How does a small protein grip a surface that is both charged and greasy? The target, an RNA-binding protein from an Alphaproteobacteria bacterium (possibly just one domain of it), offers a site rich in arginine, interspersed with nonpolar side chains and exposed loop backbone.

Target sequence: MHRKNGAGIFHRHGRTSILPANKQSEARTPERRCIVSGEILPRDALIRFVVSPEGQLVFDVAEKLPGRGLWVRADAASLRQAIAKNSFARAARQKIELPEQLLEDVARQLAQRCIDLLGLARKSGAVAFGRAKVETQIKQGRTLLLICATEAGKDGKQTLHRLARALNPAVQSIDWLHSSELGLAFGAENVIHASVTQGRLADQILNAAMRLSAFRGEIHP

Starting minibinder, 63 residues: MYEIDDDDDDDDDSNPLLRRVRRLMRRLLADGSEPGQERYKRLWDLEFRAVRSGDYSILEDVQ

The predicted pose of the binder on its target:
């Protein structure tokens, strides 16, 4: 679930509807229990861990690794609590070896997930990057997601956001990725500005970026 | 659905190769023999490498 908030996008997972709508049917609502709080939440609001055959905790960013999933609400505070309270070992009913820099590893892998989704969006022709190309796309009125690197100047971010919003009031903006990460996604060295025009991909990128922002600190406009 | 159950999570993939590999891994784990456990560990490591690289084609040779 995605939500826009103010000049900077700050998404908190909120109301999933009850489940709205049945999005489908009530038969396959993908919910899991957080091992720290006991809350049952949609998978989109959680992150998954598994225990390797050697007893090491592994972050499963793609949610593809075999084994029993240990789910934690997708934010740094919950992960810190899981570490402090030994929640992984308790939930897994076995001794668990934790990586030394688990929070940093989770953040890095979430960033890679964002890079992968952005790469998919580029391959589908849904991305413009570079200031001039981004401005041109914005002026055509079809931009759905504006992306500025963390290194972008505040004035530059605000100017592009205002232009994009004037031409498409539904536009959303994120600024939690480093310019080198955007460069990796697009096959360039450093990218400061990018924009996305495809709705489904924009939503997927925004959701992934919101998870990442919960581990990289404060959200900025 | 209310229980945390990795079998349900594992079977959520639409990739037939991945589903087949996961089914094999579940059988190896249930078998419990020493050769089965060793093969399970190798497959687990291979999947871990695929996840880290984002390239699942390295699973195509699994038998």
């Amino acid at each position: 679930m995605h939500r826009k908030n103010g000049a900077g996008i700050f998404h908190r997972h909120g109301r999933t509807s009850i489940l709205p709508a049945n999005k489908q049917s009530e038969a396959r609502t993908p919910e899991r229990r957080c091992i720290v709080s006991g809350e049952i939440l949609p998978r989109d609001a959680l992150i998954r861990f598994v225990v390797s055959p050697e007893g090491q905790l592994v972050f499963d960013v793609a949610e593809k690794l075999p084994g029993r999933g240990l789910w934690v609400r997708a934010d740094a505070a919950s992960l810190r609590q899981a570490i402090a309270k030994n929640s992984f070992a308790r939930a897994a009913r076995q001794k668990i070896e934790l990586p030394e820099q688990l929070l940093e590893d989770v953040a890095r892998q979430l960033a890679q997930r964002c890079i992968d989704l952005l790469g998919l969006a580029r391959k589908s022709g849904a991305v413009a990057f570079g200031r001039a190309k981004v401005e041109t796309q914005i002026k055509q009125g079809r931009t759905l997601l504006l992306i500025c690197a963390t290194e972008a100047g505040k004035d530059g971010k605000q100017t592009l956001h205002r232009l994009a919003r004037a031409l498409n009031p539904a536009v959303q903006s994120i600024d939690w990725l480093h310019s080198s990460e955007l460069g990796l996604a697009f096959g360039a060295e450093n990218v400061i500005h990018a924009s996305v025009t495809q709705g489904r991909l924009a939503d997927q990128i925004l959701n992934a970026a919101m998870r990442l922002s919960a581990f990289r600190g404060e959200i900025h406009p | 659905m209310y229980e945390i159950d990795d079998d349900d999570d594992d079977d959520d993939d639409s990739n037939p190769l991945l589903r087949r590999v996961r089914r094999l891994m579940r059988r190896l784990l249930a078998d419990g023999s020493e050769p089965g456990q060793e093969r399970y560990k190798r497959l687990w490591d291979l999947e871990f490498r695929a996840v880290r690289s984002g390239d699942y084609s390295i699973l195509e040779d699994v038998q």

All structures and binding changes here are computational predictions, not experimental observations. Each design edits the best binder so far, the incumbent, and is compared with it.

## Design 1: Val51

Isoleucine goes in place of Val51, which lies in the binder's second helix against target Lys64 and Leu65. The design scores level with the incumbent, so valine stays. Isoleucine meets the same residues, and its extra carbon apparently adds little.

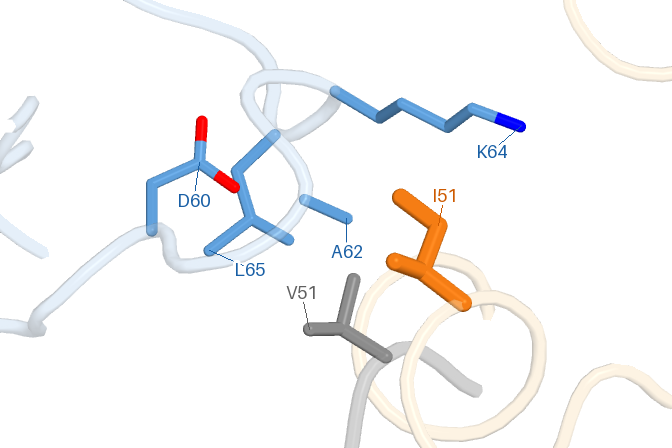
Isoleucine (orange) in place of Val51 (gray), with target residues including Lys64 and Leu65 in blue. Throughout, dashed lines are the polar contacts of just the one model drawn; only those that persist from model to model count as bonds in the text.

## Design 2: Asp6 and Ser14

The binder's long opening loop takes proline in place of Asp6, which forms a salt bridge with target Arg48, and leucine in place of Ser14, which has no lasting contact. The pair is predicted to boost binding and is carried forward.

Pro6 loses the bridge, while Leu14 rests on target Lys64. The binder shifts, bringing Tyr2 onto target Pro53, Asp7 onto target Arg32, and Glu3 into a backbone hydrogen bond with target Arg68. Either edit could underlie the gain.

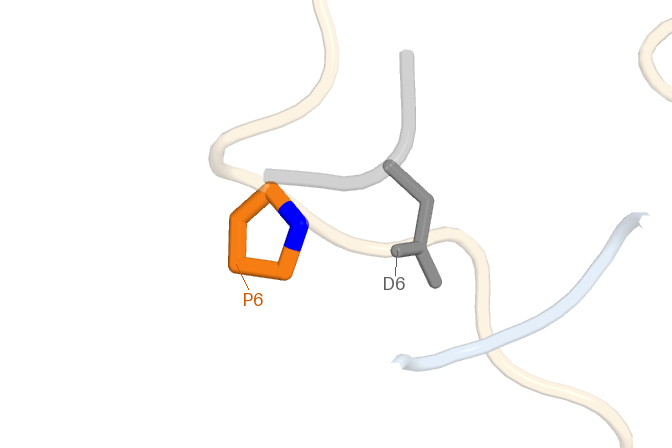
Proline in place of Asp6, with the old binder overlaid on the new pose and no target residue nearby.

## Design 3: Lys41 and Phe48

The second helix receives glutamate in place of Lys41, which touches target Pro53, and leucine in place of Phe48, which covers target Val58 and Leu65. This scores far below the incumbent. No reliable pose emerges, but lost nonpolar coverage or repulsion from target Glu54 could contribute.

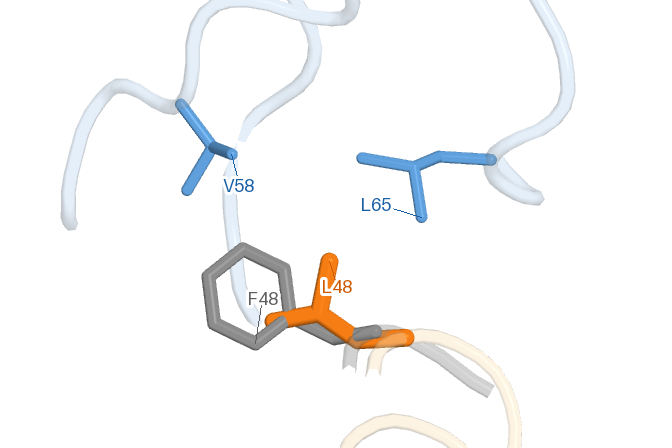
Leucine in place of Phe48, beside target Val58 and Leu65.

## Design 4: Asp5 and Arg22

Alanine goes in place of Asp5, which touches target Arg68 and hydrogen-bonds to the target's Gly69 backbone. Serine goes in place of first-helix Arg22, which bonds to the target's Lys64 backbone and touches its Pro66. Together they are predicted to weaken binding. Lost hydrogen bonds are a possible cause, though the pose is too uncertain to tell.

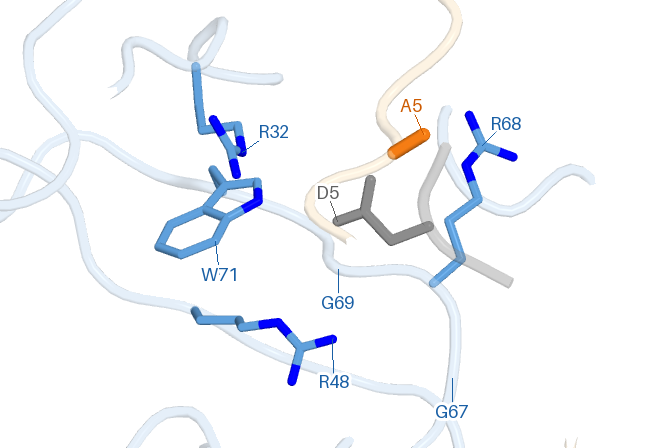
Alanine in place of Asp5, near target Arg48, Arg68 and Gly69.

## Design 5: Asp5 and Asp7

The loop takes glutamate in place of Asp5, which contacts target Arg68 and Gly69, and arginine in place of Asp7, which lies against target Arg32. The design scores below the incumbent. Its placement is unresolved, but a positive charge may be unwelcome among the target's arginines.

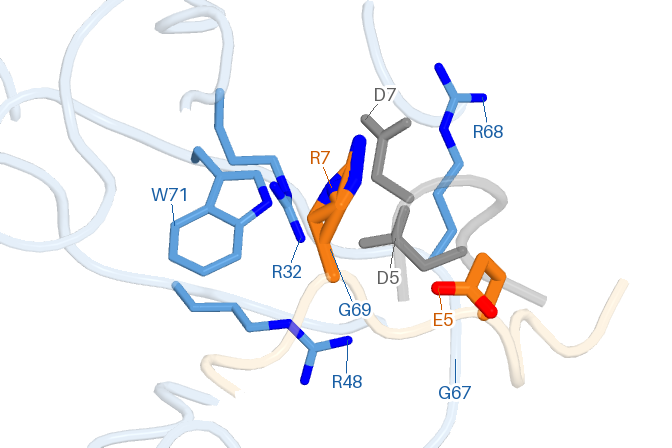
Glutamate in place of Asp5 and arginine in place of Asp7, overlaid on the earlier pose near target Arg32, Arg48 and Arg68.

## Design 6: Asp45 and Glu47

In the second helix, arginine goes in place of Asp45, which sits near the like-charged target Glu54, and alanine in place of Glu47, which rests on target Pro66. The edits are predicted to strengthen binding greatly, and both are kept.

Arg45 forms a salt bridge with target Glu54, and Ala47 still touches target Pro66. Turning repulsion into attraction probably helps, as may removing a charge from beside a nonpolar ring.

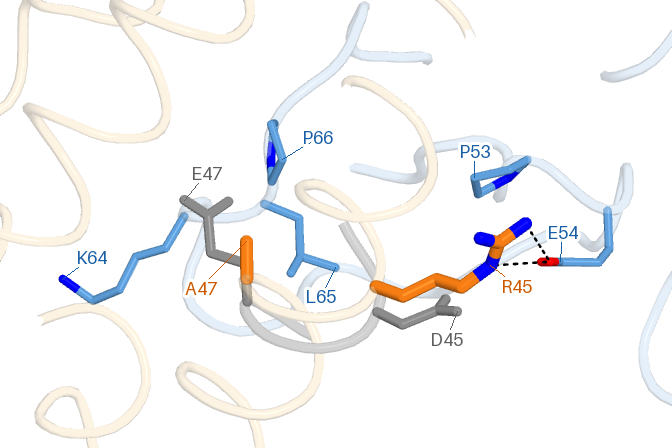
Arginine in place of Asp45 and alanine in place of Glu47, with target Glu54 and Pro66.

## Design 7: Ala47 and Tyr56

Glutamate goes in place of Ala47, on target Pro66, and phenylalanine in place of third-helix Tyr56, which grazes target Lys64. The result scores far below the incumbent.

Glu47 still meets the proline, but Phe56 has no stable partner, and binder Glu3 and Leu14 lose their packing. Glutamate may be costly to shield from water here, although the lost tyrosine hydroxyl could also matter.

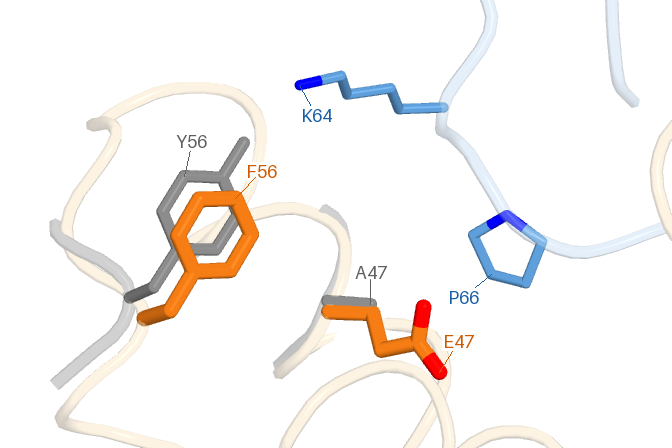
Glutamate in place of Ala47 and phenylalanine in place of Tyr56, with target Lys64 and Pro66.

## Design 8: Glu3 and Asp5

Tryptophan in place of Glu3 and asparagine in place of Asp5 alter residues that now form salt bridges with target Arg68 and Arg48, respectively. Predicted binding is about unchanged, and the incumbent stays. The pose shifts, neither new residue holds a contact, and binder Asp7 leaves target Arg32. The contacts do not explain this tolerance.

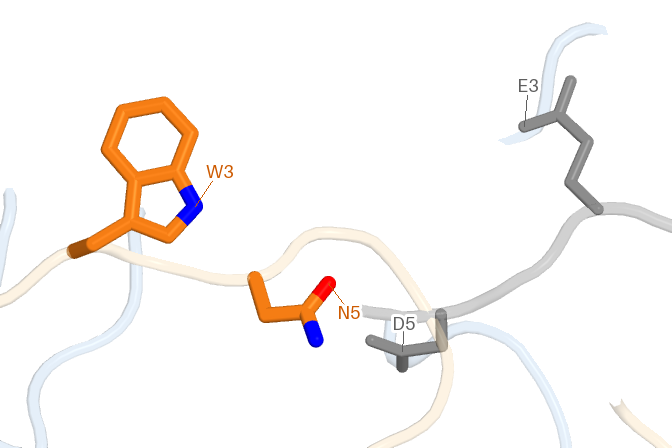
Tryptophan in place of Glu3 and asparagine in place of Asp5, with the old binder overlaid on the new pose and no target residue nearby.

## Design 9: Asp13 and Arg22

Tyrosine goes in place of Asp13, a loop residue without a regular partner, and tryptophan in place of Arg22, which bonds to the target's Lys64 backbone. The pair is predicted to diminish binding. Tyr13 stays free, while Trp22 keeps the bond and lies across target Lys64, Leu65 and Pro66, leaving the decline unexplained.

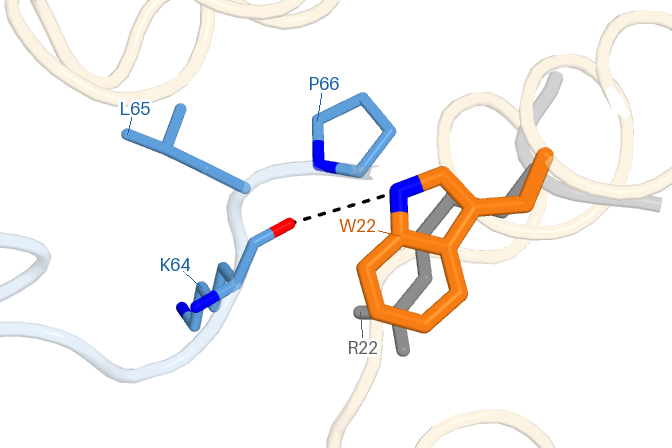
Tryptophan in place of Arg22, beside target Lys64, Leu65 and Pro66.

## Design 10: Asp5 and Phe48

This design has alanine in place of Asp5, the partner of target Arg48, and isoleucine in place of Phe48, which covers target Val58 and Leu65. It scores below the incumbent.

Ala5 touches target Arg68, and Ile48 reaches only target Leu65. The lost bridge or reduced coverage seemingly outweighs new contacts from binder Asp10 to target Arg43 and binder Tyr40 to target Pro53.

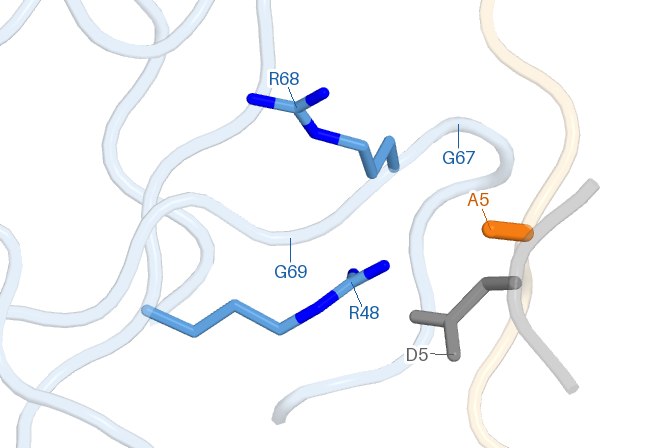
Alanine in place of Asp5, near target Arg48 and Arg68.

## Design 11: Asp11 and Asp13

Glycine in place of Asp11 and asparagine in place of Asp13 change loop residues with no persistent contact. The design scores about even and is set aside. Both positions remain unengaged, which may explain the tie, although binder Glu3 gains a salt bridge with target Arg93.

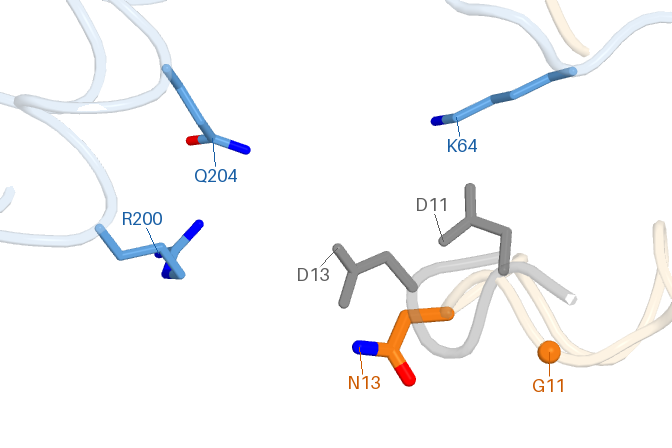
Glycine in place of Asp11 and asparagine in place of Asp13, with target Lys64, Arg200 and Gln204.

## Design 12: Glu3

Glutamine goes in place of Glu3, which lies against target Arg68 and pairs with its charge. Predicted binding holds steady, so glutamate remains. Gln3 loses the contact, suggesting that this bridge contributes little, as is common for ion pairs exposed to water.

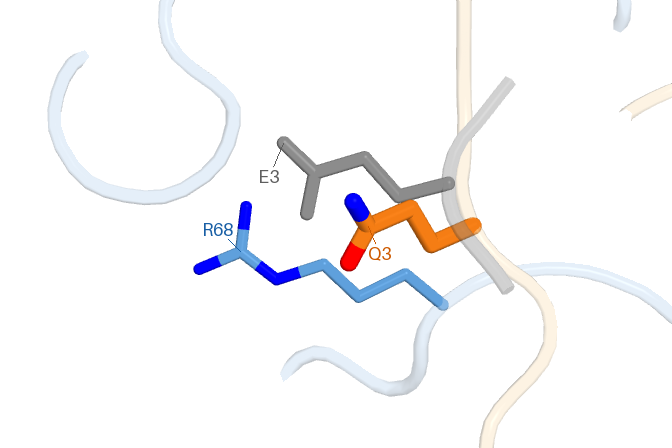
Glutamine in place of Glu3, near target Arg68.

## Design 13: Asp13

The loop takes methionine in place of Asp13, which has no settled contact. This scores on a par with the incumbent and is not kept. Met13 only brushes target Arg200 and Gln204, probably too lightly to matter.

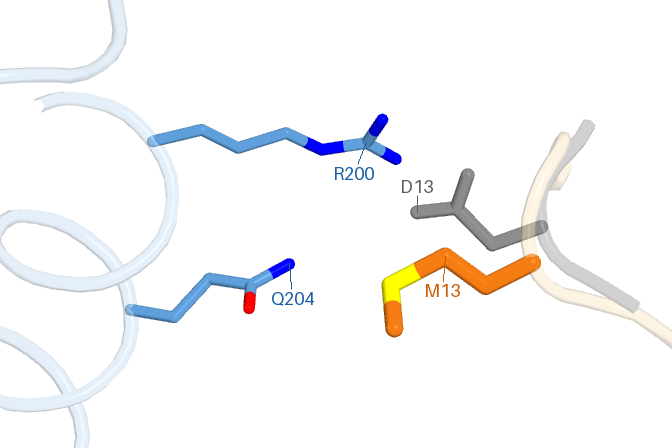
Methionine in place of Asp13, near target Arg200 and Gln204.

## Design 14: Ile4

Methionine goes in place of Ile4, another loop residue without a lasting contact. The edit is predicted to boost binding greatly and joins the incumbent.

Met4 settles against target Pro66 and Gly67. Binder Asp5 bonds to the target's Gly69 backbone, and binder Asp9 takes over from Asp7 in pairing with target Arg32. The longer, unbranched side chain likely reaches a surface that isoleucine misses, anchoring the loop.

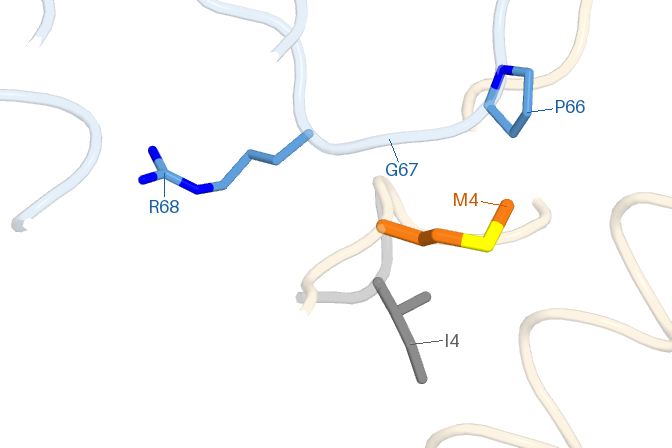
Methionine in place of Ile4, with target Pro66, Gly67 and Arg68.

## Design 15: Asp13

Glycine goes in place of Asp13, which now skims target Arg200. Little change in binding is predicted, and aspartate stays. Gly13 has no stable contact, again suggesting that this side chain is dispensable.

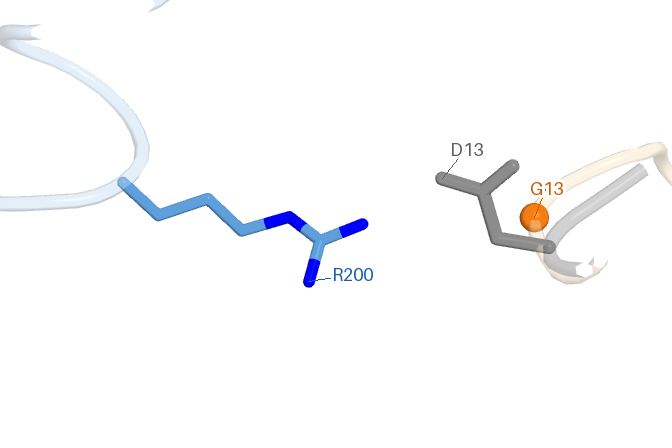
Glycine in place of Asp13, near target Arg200.

## Design 16: Met4 and Asp11

Alanine goes in place of Met4, which rests on target Pro66 and Gly67, and methionine in place of Asp11, now paired with target Arg43. The edits are predicted to weaken binding sharply.

Ala4 merely grazes target Arg68, Met11 is unengaged, and binder Tyr2 and Glu3 lose contacts with target Pro53 and Arg68. A lost anchor at position 4 would explain this, though the missing salt bridge may contribute.

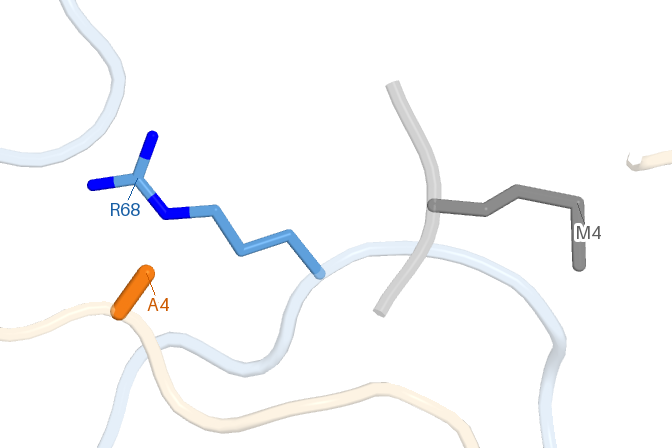
Alanine in place of Met4 near target Arg68, with the old binder overlaid on the new pose.

## Design 17: Tyr2 and Leu14

The loop takes phenylalanine in place of Tyr2, on target Pro53, and methionine in place of Leu14, on target Lys64. The design scores level with the incumbent, which stands. Phe2 keeps the proline contact, so the hydroxyl seems unnecessary. Met14 scarcely reaches the lysine, but binder Leu18 now meets it, perhaps compensating.

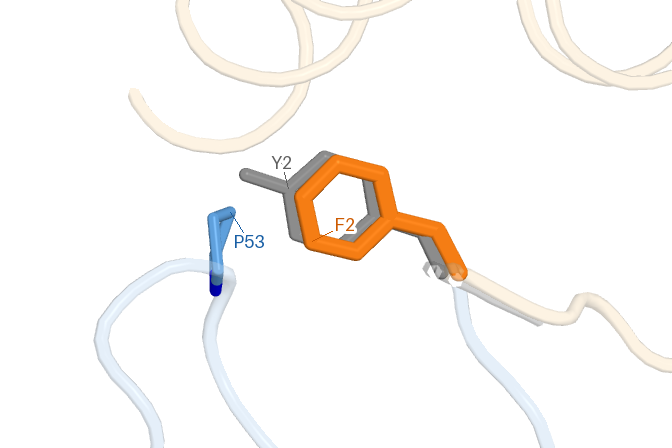
Phenylalanine in place of Tyr2, beside target Pro53.

## What the predictions favor

Design 14 is the overall best and scores far above the start, carrying Met4, Pro6, Leu14, Arg45 and Ala47.

Final sequence: MYEMDPDDDDDDDLNPLLRRVRRLMRRLLADGSEPGQERYKRLWRLAFRAVRSGDYSILEDVQ

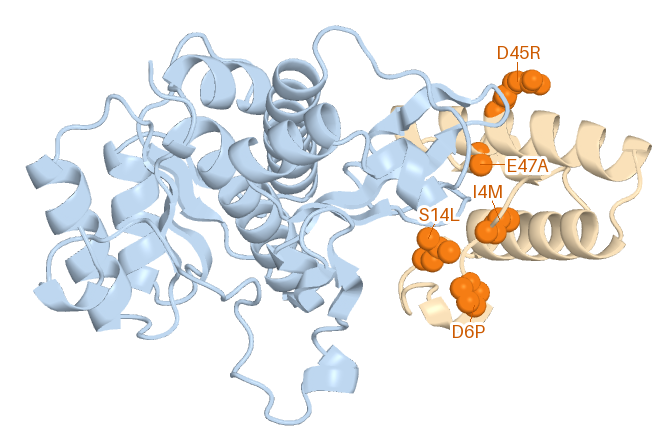
The final complex, with the target pale blue, the binder pale orange and side chains changed from the start as orange spheres.

The predictions favor nonpolar coverage of target Pro53, Val58, Leu65 and Pro66. Binder Trp44 and Phe48 supply aromatic surface, supported by Met25 and Val51, though Trp44 and Met25 are never varied. The clearest single gain comes from flexible methionine at binder position 4. Arginine at 45, facing target Glu54, and a small, uncharged residue at 47 are favored as a pair, as are Pro6 and Leu14.

Around this core, binder Asp5, Asp9 and Asp11 meet target arginines, and binder Arg22 bonds to the target backbone. Not every acid matters, since positions 3 and 13 tolerate neutral residues.

The predictions caution against shrinking Met4 or Phe48, replacing Arg22, or placing glutamate at 41 or 47 or arginine at 7. Each of these warnings rests on paired edits, so the individual costs remain uncertain.